# Tuning a nanobody against a bacterial monooxygenase

The surface this nanobody covers on its target, a bacterial antibiotic biosynthesis monooxygenase, spans helices, a proline-rich loop and neighbouring strands.

Target sequence: MYAMTGKLYAKPGKRDQFIQVLLQAAEMVSELPECHMYLVTKDISNEDTISVIEIWDTKEAHDASLKIDEIREIIRGAMPLMGDPPKSVEMEVIGGYGLNL

Starting nanobody: QVQLVESGGGLVQAGGSLRLSCAASGSTSRISVTGWYRQAPGKERELVAAISTDGGPLYYADSVKGRFTISRDNAKNTVYLQMNSLKPEDTAVYYCAAWRWDGRPAYWGQGTQVTVSS

Predicted starting complex, target first:
Amino acid sequence: MYAMTGKLYAKPGKRDQFIQVLLQAAEMVSELPECHMYLVTKDISNEDTISVIEIWDTKEAHDASLKIDEIREIIRGAMPLMGDPPKSVEMEVIGGYGLNL
Amino acid sequence: QVQLVESGGGLVQAGGSLRLSCAASGSTSRISVTGWYRQAPGKERELVAAISTDGGPLYYADSVKGRFTISRDNAKNTVYLQMNSLKPEDTAVYYCAAWRWDGRPAYWGQGTQVTVSS
């Protein structure tokens, strides 16, 4: 399985609004059988940083989700709330607890 | 990989105009958003304007609405920032950044200085 983490940077004071937009994206991807995890988290040490933790069947499934019109509209709605561009790390799932592999 | 090259900065009197260009080369097919950021001395970097590769302008900062226009020439893989009615407060290094919808790290240009004299 394909895993990624994305760091998203909000403008000062806008993190909670940005999180609400990302939770809309999480709700939409919950309908996709290829998506196994989509978590929206607050950075404890940096009040402007959000991390999203994602697990998908494949990288191609993740990439295809970004072309869904509703996902693209959610991203467009986030632009006024965003600081610097996002950063991500891609990973391969090897094993562990919490998912049915 | 993507390389971004900014041009068009310089010194201009208040009330004047400049047009910045951000030319992209390399593996540009997945770039979804291009944005112009600026950073004045002693200030945090701010997003000024952003444009979608296939959907037109996405965002303007309140401080530049009605004065700045972002546009794209797809044939040249170039994004422009037309800056009209320039103010001393617009003095900054302007950076173009490009990123993909998949959240991978952004590509950044070297920056171009814009100086607006009173």

Numbering is sequential along each chain. All structures, gains, losses and ties here are computed estimates, not measurements. Each candidate carries replacements in the nanobody and is compared with the parent sequence, the best design so far.

## Arginine 104 to valine

Q: In CDR3, Arg104 forms a salt bridge with target Glu90 but lies near the like charge of target Lys59. What does valine do here?

A: The candidate ranks better and becomes the parent sequence. Val104 packs against target Ser88, and binder Arg30 now pairs with Glu90. Relief from repulsion by Lys59 may contribute.

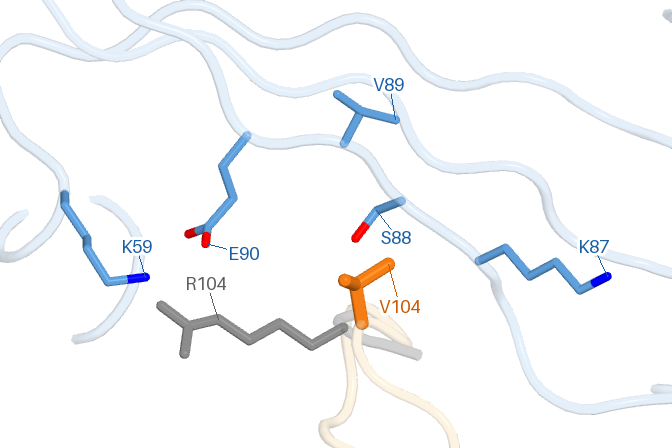
Arginine 104 to valine near target Lys59, Ser88 and Glu90, with the old side chain gray, the new one orange and target residues blue. Only one of the repeated predictions is pictured each time, with dashes for its possible hydrogen bonds; the text counts only contacts that most of the models share.

## Tryptophan 101 to tyrosine, alanine 106 to threonine

Q: Trp101 rests on target Leu66, Ile75 and Met79, while Ala106 grazes target Pro85 and Pro86. How do tyrosine and threonine compare?

A: Predicted binding is improved, and both are kept. Tyr101 touches only Ile75, and binder Arg30 loses its salt bridge. Thr106 packs on Pro85 and hydrogen-bonds to the Pro86 backbone. That bond plausibly helps, though neither replacement is tested alone.

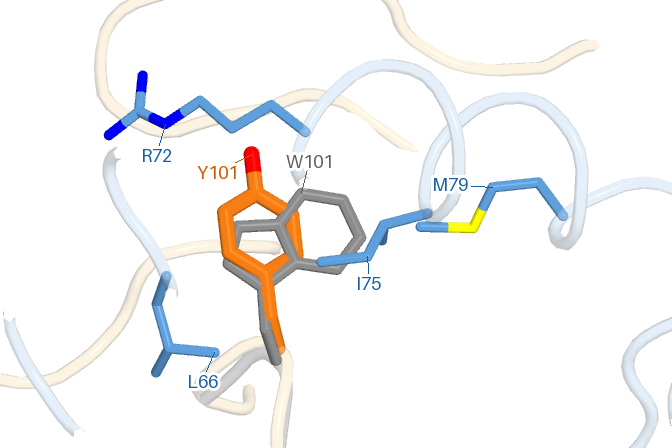
Tryptophan 101 to tyrosine beside target Leu66, Ile75 and Met79.

## Glycine 103 to glutamate

Q: Gly103 lightly brushes target Pro86, Lys87 and Ser88. What happens with an acidic side chain here?

A: It ranks far worse. Glu103 gains a salt bridge with target Lys59 and a backbone hydrogen bond to Ser88, but presses against the negative target Glu90. Binder contacts with target Met79 and Gly83 vanish, suggesting that the added side chain shifts the fit.

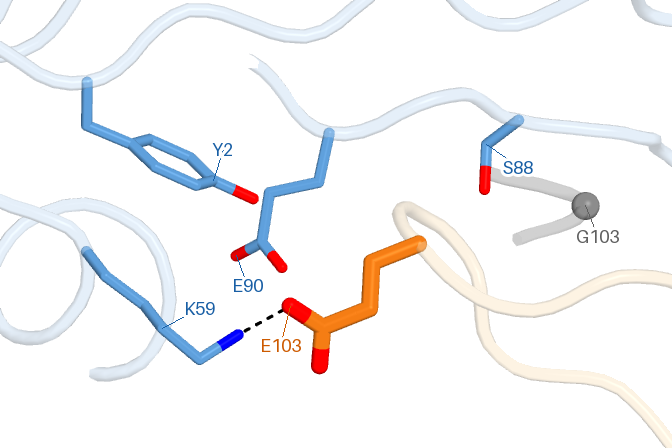
Glycine 103 to glutamate near target Lys59, Ser88 and Glu90, with the old binder laid onto the new pose.

## Leucine 58 to proline, tyrosine 101 to leucine, valine 104 to isoleucine

Q: Leu58 in CDR2 skims target Arg76 and Met79, Tyr101 meets target Ile75, and Val104 covers target Met4, Ser88 and Glu90. What do these nonpolar replacements bring?

A: Predicted binding is about unchanged, so the parent sequence stays. Pro58 has no lasting contact, Leu101 packs on target Arg72 and Ile75, and Ile104 keeps valine's partners. Binder Asp54 gains a salt bridge to Arg76. Small gains and losses may cancel.

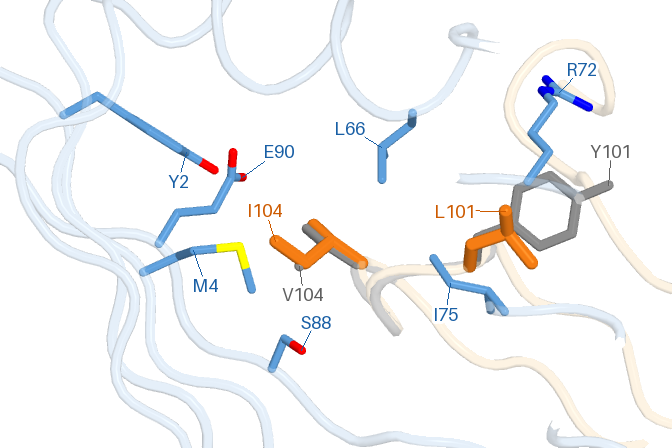
Valine 104 to isoleucine and tyrosine 101 to leucine near target Met4, Arg72, Ile75 and Glu90.

## Arginine 30 to leucine, tyrosine 101 to isoleucine, aspartate 102 to arginine

Q: Arg30 in CDR1 lies near target Lys59, and Tyr101 touches target Ile75. Asp102 nestles against target Met4, His62 and Leu66, close to Asp63, with a backbone hydrogen bond to Ser88. How does this trio fare?

A: The candidate is far inferior by the score, with no reliable pose to inspect. Arginine may be too long for the niche at 102, but any of the three could be responsible.

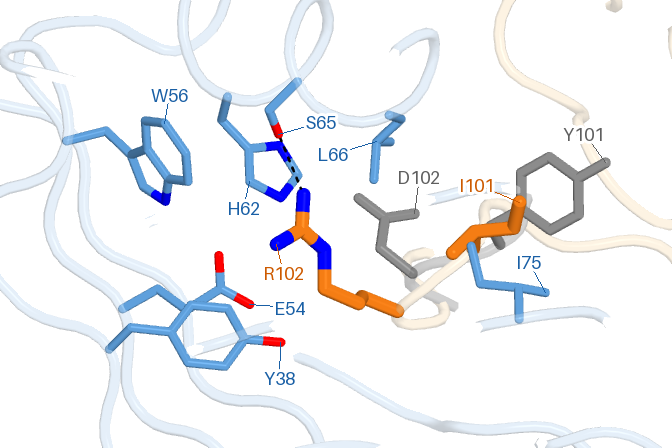
Aspartate 102 to arginine and tyrosine 101 to isoleucine near target His62, Leu66 and Ile75.

## Glycine 103 to isoleucine

Q: Gly103 just reaches target Pro86 through Ser88. What about a branched, uncharged side chain?

A: It is predicted to bind far worse, and its placement is uncertain. Since glutamate also does badly, the likely problem is space, or a backbone shape that only glycine adopts easily.

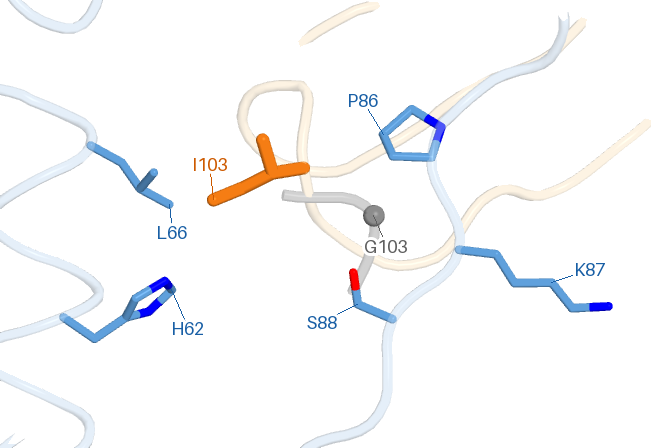
Glycine 103 to isoleucine, laid onto the earlier pose beside target Pro86, Lys87 and Ser88.

## Aspartate 54 to serine, aspartate 102 to serine

Q: Asp54 in CDR2 pairs with target Arg72, and Asp102 sits among target Met4, His62 and Leu66. What follows when both become serine?

A: Predicted binding is greatly reduced, and no dependable complex emerges. Losing either the salt bridge or the fit at 102 could explain it; this candidate cannot separate them.

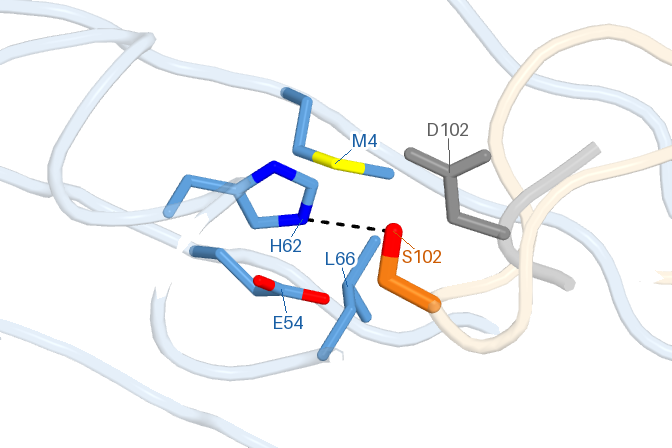
Aspartate 102 to serine near target Met4, His62 and Leu66.

## Leucine 58 to isoleucine, glycine 103 to alanine, threonine 106 to lysine

Q: Leu58 grazes target Arg76 and Met79, Gly103 borders target Ser88, and Thr106 holds target Pro85 and Pro86. Where does this combination rank?

A: It ranks far worse, without a trustworthy pose. Given the earlier results at 103, even alanine is suspect, although lysine also removes threonine's hydroxyl.

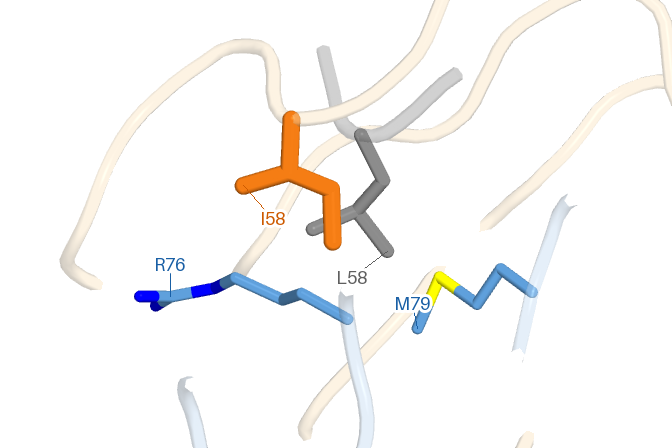
Leucine 58 to isoleucine beside target Arg76 and Met79.

## Valine 33 to isoleucine, aspartate 54 to serine, proline 105 to tyrosine

Q: Val33 packs against target Met79, Asp54 pairs with target Arg72, and Pro105 has no stable partner. What is the joint effect?

A: This candidate is superior by the score, and all three carry forward. Ile33 and Ser54 only brush their partners and Tyr105 has none, so contacts do not explain the gain. The Arg72 salt bridge appears dispensable, which points to position 102 in the earlier double-serine result.

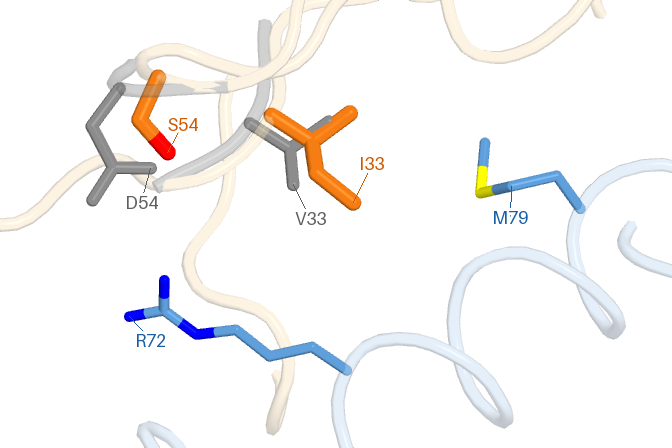
Valine 33 to isoleucine and aspartate 54 to serine near target Met79 and Arg72.

## Isoleucine 33 to valine, tyrosine 101 to tryptophan, valine 104 to arginine

Q: Ile33 skims target Met79, Tyr101 meets target Ile75, and Val104 rests on target Glu90. What if the starting residues return?

A: Predicted binding is reduced. Val33 and Trp101 keep the same partners, while Arg104 regains its Glu90 salt bridge and makes a backbone hydrogen bond to target Ser88. The result fits the earlier preference for valine at 104, without isolating it.

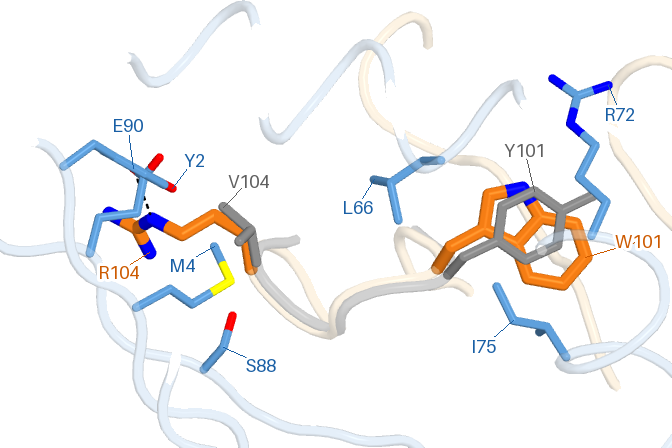
Valine 104 to arginine and tyrosine 101 to tryptophan near target Ile75, Ser88 and Glu90.

## Proline 57 to alanine, tryptophan 99 to phenylalanine, aspartate 102 to leucine

Q: Pro57 grazes target Arg76, Trp99 lies across target Met82, Pro85 and Pro86, and Asp102 adjoins target His62 and Leu66. How do these replacements perform?

A: They rank far worse, and the binder cannot be placed with confidence. A smaller ring may cover the prolines less well, or leucine may be a poor match for polar His62.

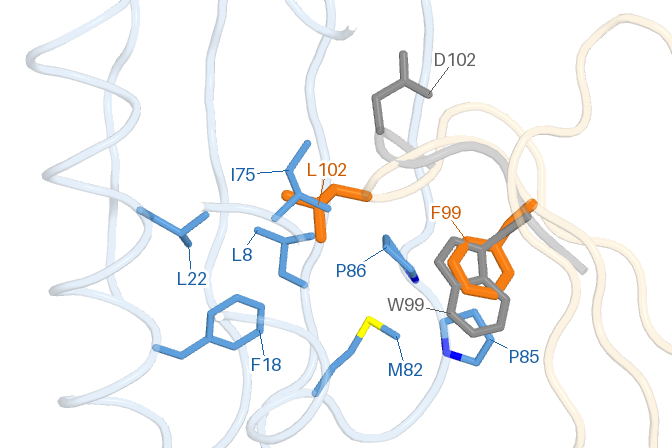
Aspartate 102 to leucine and tryptophan 99 to phenylalanine, with target Ile75, Met82, Pro85 and Pro86.

## Threonine 34 to valine

Q: Thr34 in CDR1 makes no consistent target contact. Does trading its hydroxyl for a methyl matter?

A: Predicted binding is essentially unchanged, and the parent sequence is retained. Val34 also stays clear of the target, as expected for a similar shape.

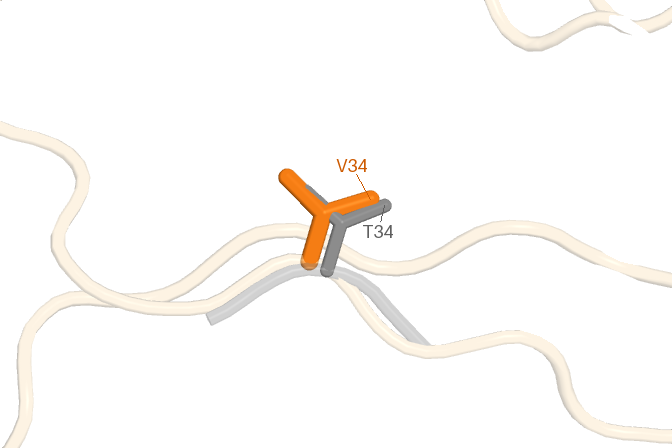
Threonine 34 to valine, with no target residue close enough to draw.

## Isoleucine 33 to valine, glycine 103 to leucine, threonine 106 to serine

Q: Ile33 brushes target Met79, and Gly103 now shares a backbone hydrogen bond with target Ser88. Thr106 packs on target Pro85 and bonds to Pro86. What comes of changing all three?

A: The candidate is predicted to bind much worse and yields no convincing pose. The other two replacements are conservative, so leucine crowding the Ser88 strand is the likeliest cause.

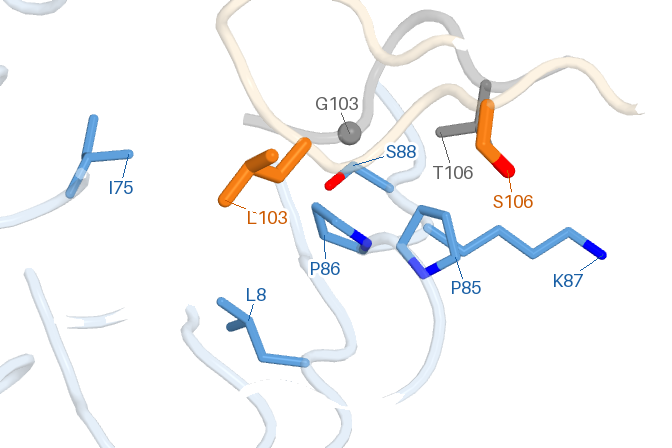
Glycine 103 to leucine and threonine 106 to serine, laid onto the earlier pose near target Pro85, Pro86 and Ser88.

## Leucine 58 to tyrosine, tyrosine 59 to tryptophan, aspartate 102 to histidine

Q: Leu58 leans on target Arg76. Tyr59 hydrogen-bonds to target Lys11 and covers Met79 and Pro80, while Asp102 adjoins target His62. What do larger, aromatic side chains do?

A: Predicted binding is sharply reduced, leaving the pose unresolved. Tryptophan lacks tyrosine's hydroxyl, and the rings may crowd their sites, but the blame cannot be divided.

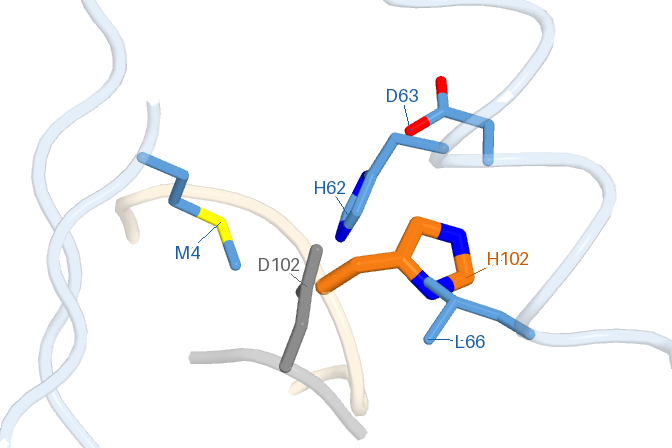
Aspartate 102 to histidine, laid onto the earlier pose near target Met4, His62, Asp63 and Leu66.

## Arginine 100 to tyrosine

Q: Arg100 in CDR3 forms a salt bridge with target Asp63, close to the positive target Lys59. How does tyrosine compare?

A: It is inferior by the score. Tyr100 packs on Asp63, binder Asp102 gains a hydrogen bond to target His62 but nears the negative target Glu54, and binder Leu58 leaves target Arg76. The rigid ring may be nudging the interface out of place.

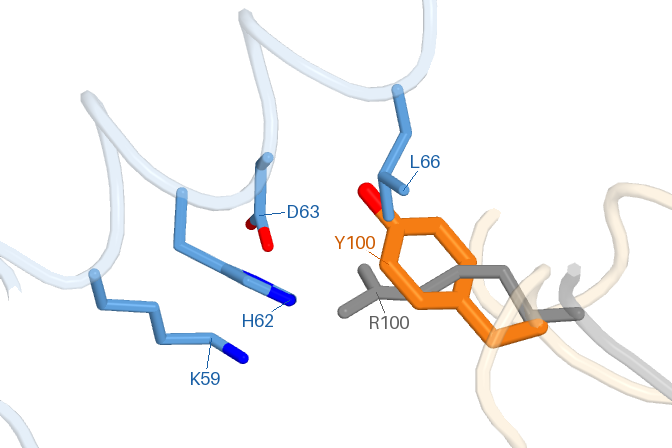
Arginine 100 to tyrosine near target Lys59, His62 and Asp63.

## Serine 32 to aspartate, threonine 34 to valine, arginine 100 to serine

Q: Ser32 and Thr34 have no regular target partners, and Arg100 lies near target Lys59 while pairing with Asp63. What does this set do?

A: Predicted binding is improved, giving a new parent sequence. Asp32 and Val34 remain without partners, and Ser100 just grazes target Pro86. Val34 alone makes little difference, so the other two are likelier contributors. Serine may relieve repulsion from Lys59 without tyrosine's bulk.

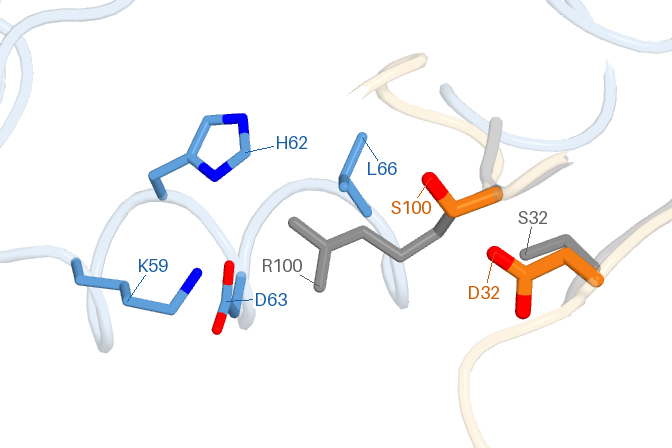
Arginine 100 to serine and serine 32 to aspartate, with target Lys59, His62 and Asp63.

## Tyrosine 101 to arginine, valine 104 to isoleucine

Q: Tyr101 now packs on target Arg72 and Ile75, and Val104 on target Glu90. How does this pair of replacements rank?

A: It ranks worse. Arg101 still touches Ile75 but brings positive charge beside Arg72, while Ile104 adds contact with target Met4. Repulsion is the more plausible cause, since Ile104 also appears in a candidate that ties with its parent.

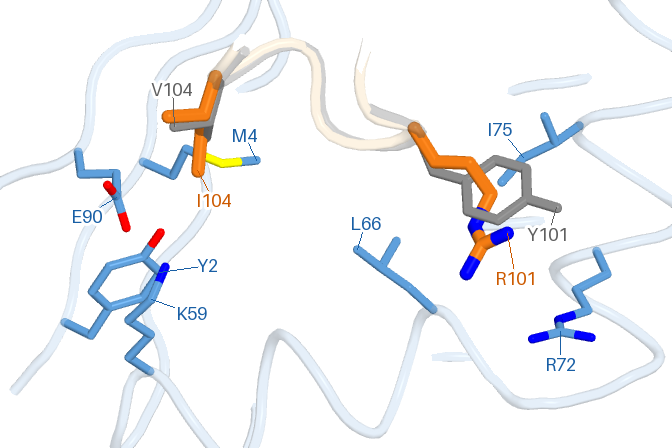
Tyrosine 101 to arginine and valine 104 to isoleucine near target Met4, Arg72, Ile75 and Glu90.

## What this target wants

The best design overall has a confidently modelled interface and ranks far better than the start. It carries Asp32, Ile33, Val34, Ser54, Ser100, Tyr101, Val104, Tyr105 and Thr106.

Final nanobody: QVQLVESGGGLVQAGGSLRLSCAASGSTSRIDIVGWYRQAPGKERELVAAISTSGGPLYYADSVKGRFTISRDNAKNTVYLQMNSLKPEDTAVYYCAAWSYDGVYTYWGQGTQVTVSS

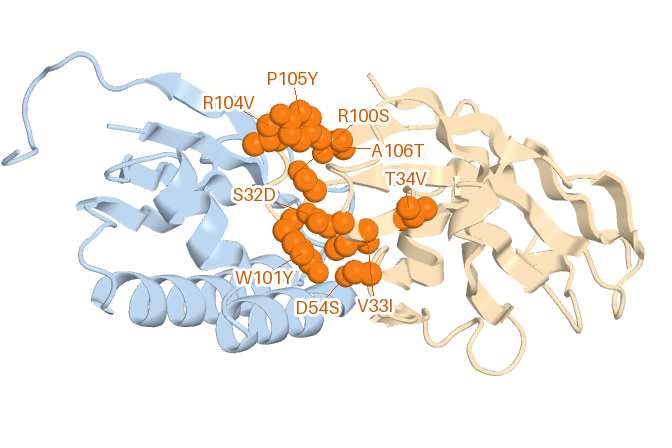
The final complex, with the target pale blue, the binder pale orange and side chains that differ from the start as orange spheres.

The predictions favor broad coverage of the target's loop from Met82 to Pro86, supplied by binder Tyr37, Trp99, Thr106 and Trp108, with binder Arg45 pairing with target Asp84. Binder Tyr59 adds a ring against target Met79 and Pro80 and a hydrogen bond to Lys11. Most of these anchors are inferred from the modelled contacts and are not tested individually.

In CDR3, the predictions favor small serine at 100, an uncharged packing residue such as tyrosine at 101, aspartate at 102, compact valine at 104 and threonine at 106. Glycine at 103, bonded backbone to backbone with target Ser88, is the clearest requirement. Every candidate that changes 102 or 103 ranks far worse, though 102 is never changed alone.

The predictions argue against any side chain at 103, an aromatic ring at 100, and positive charge beside target Lys59 or Arg72. A salt bridge is not reason enough to keep a residue: the best design gives up those made by binder positions 54, 100 and 104.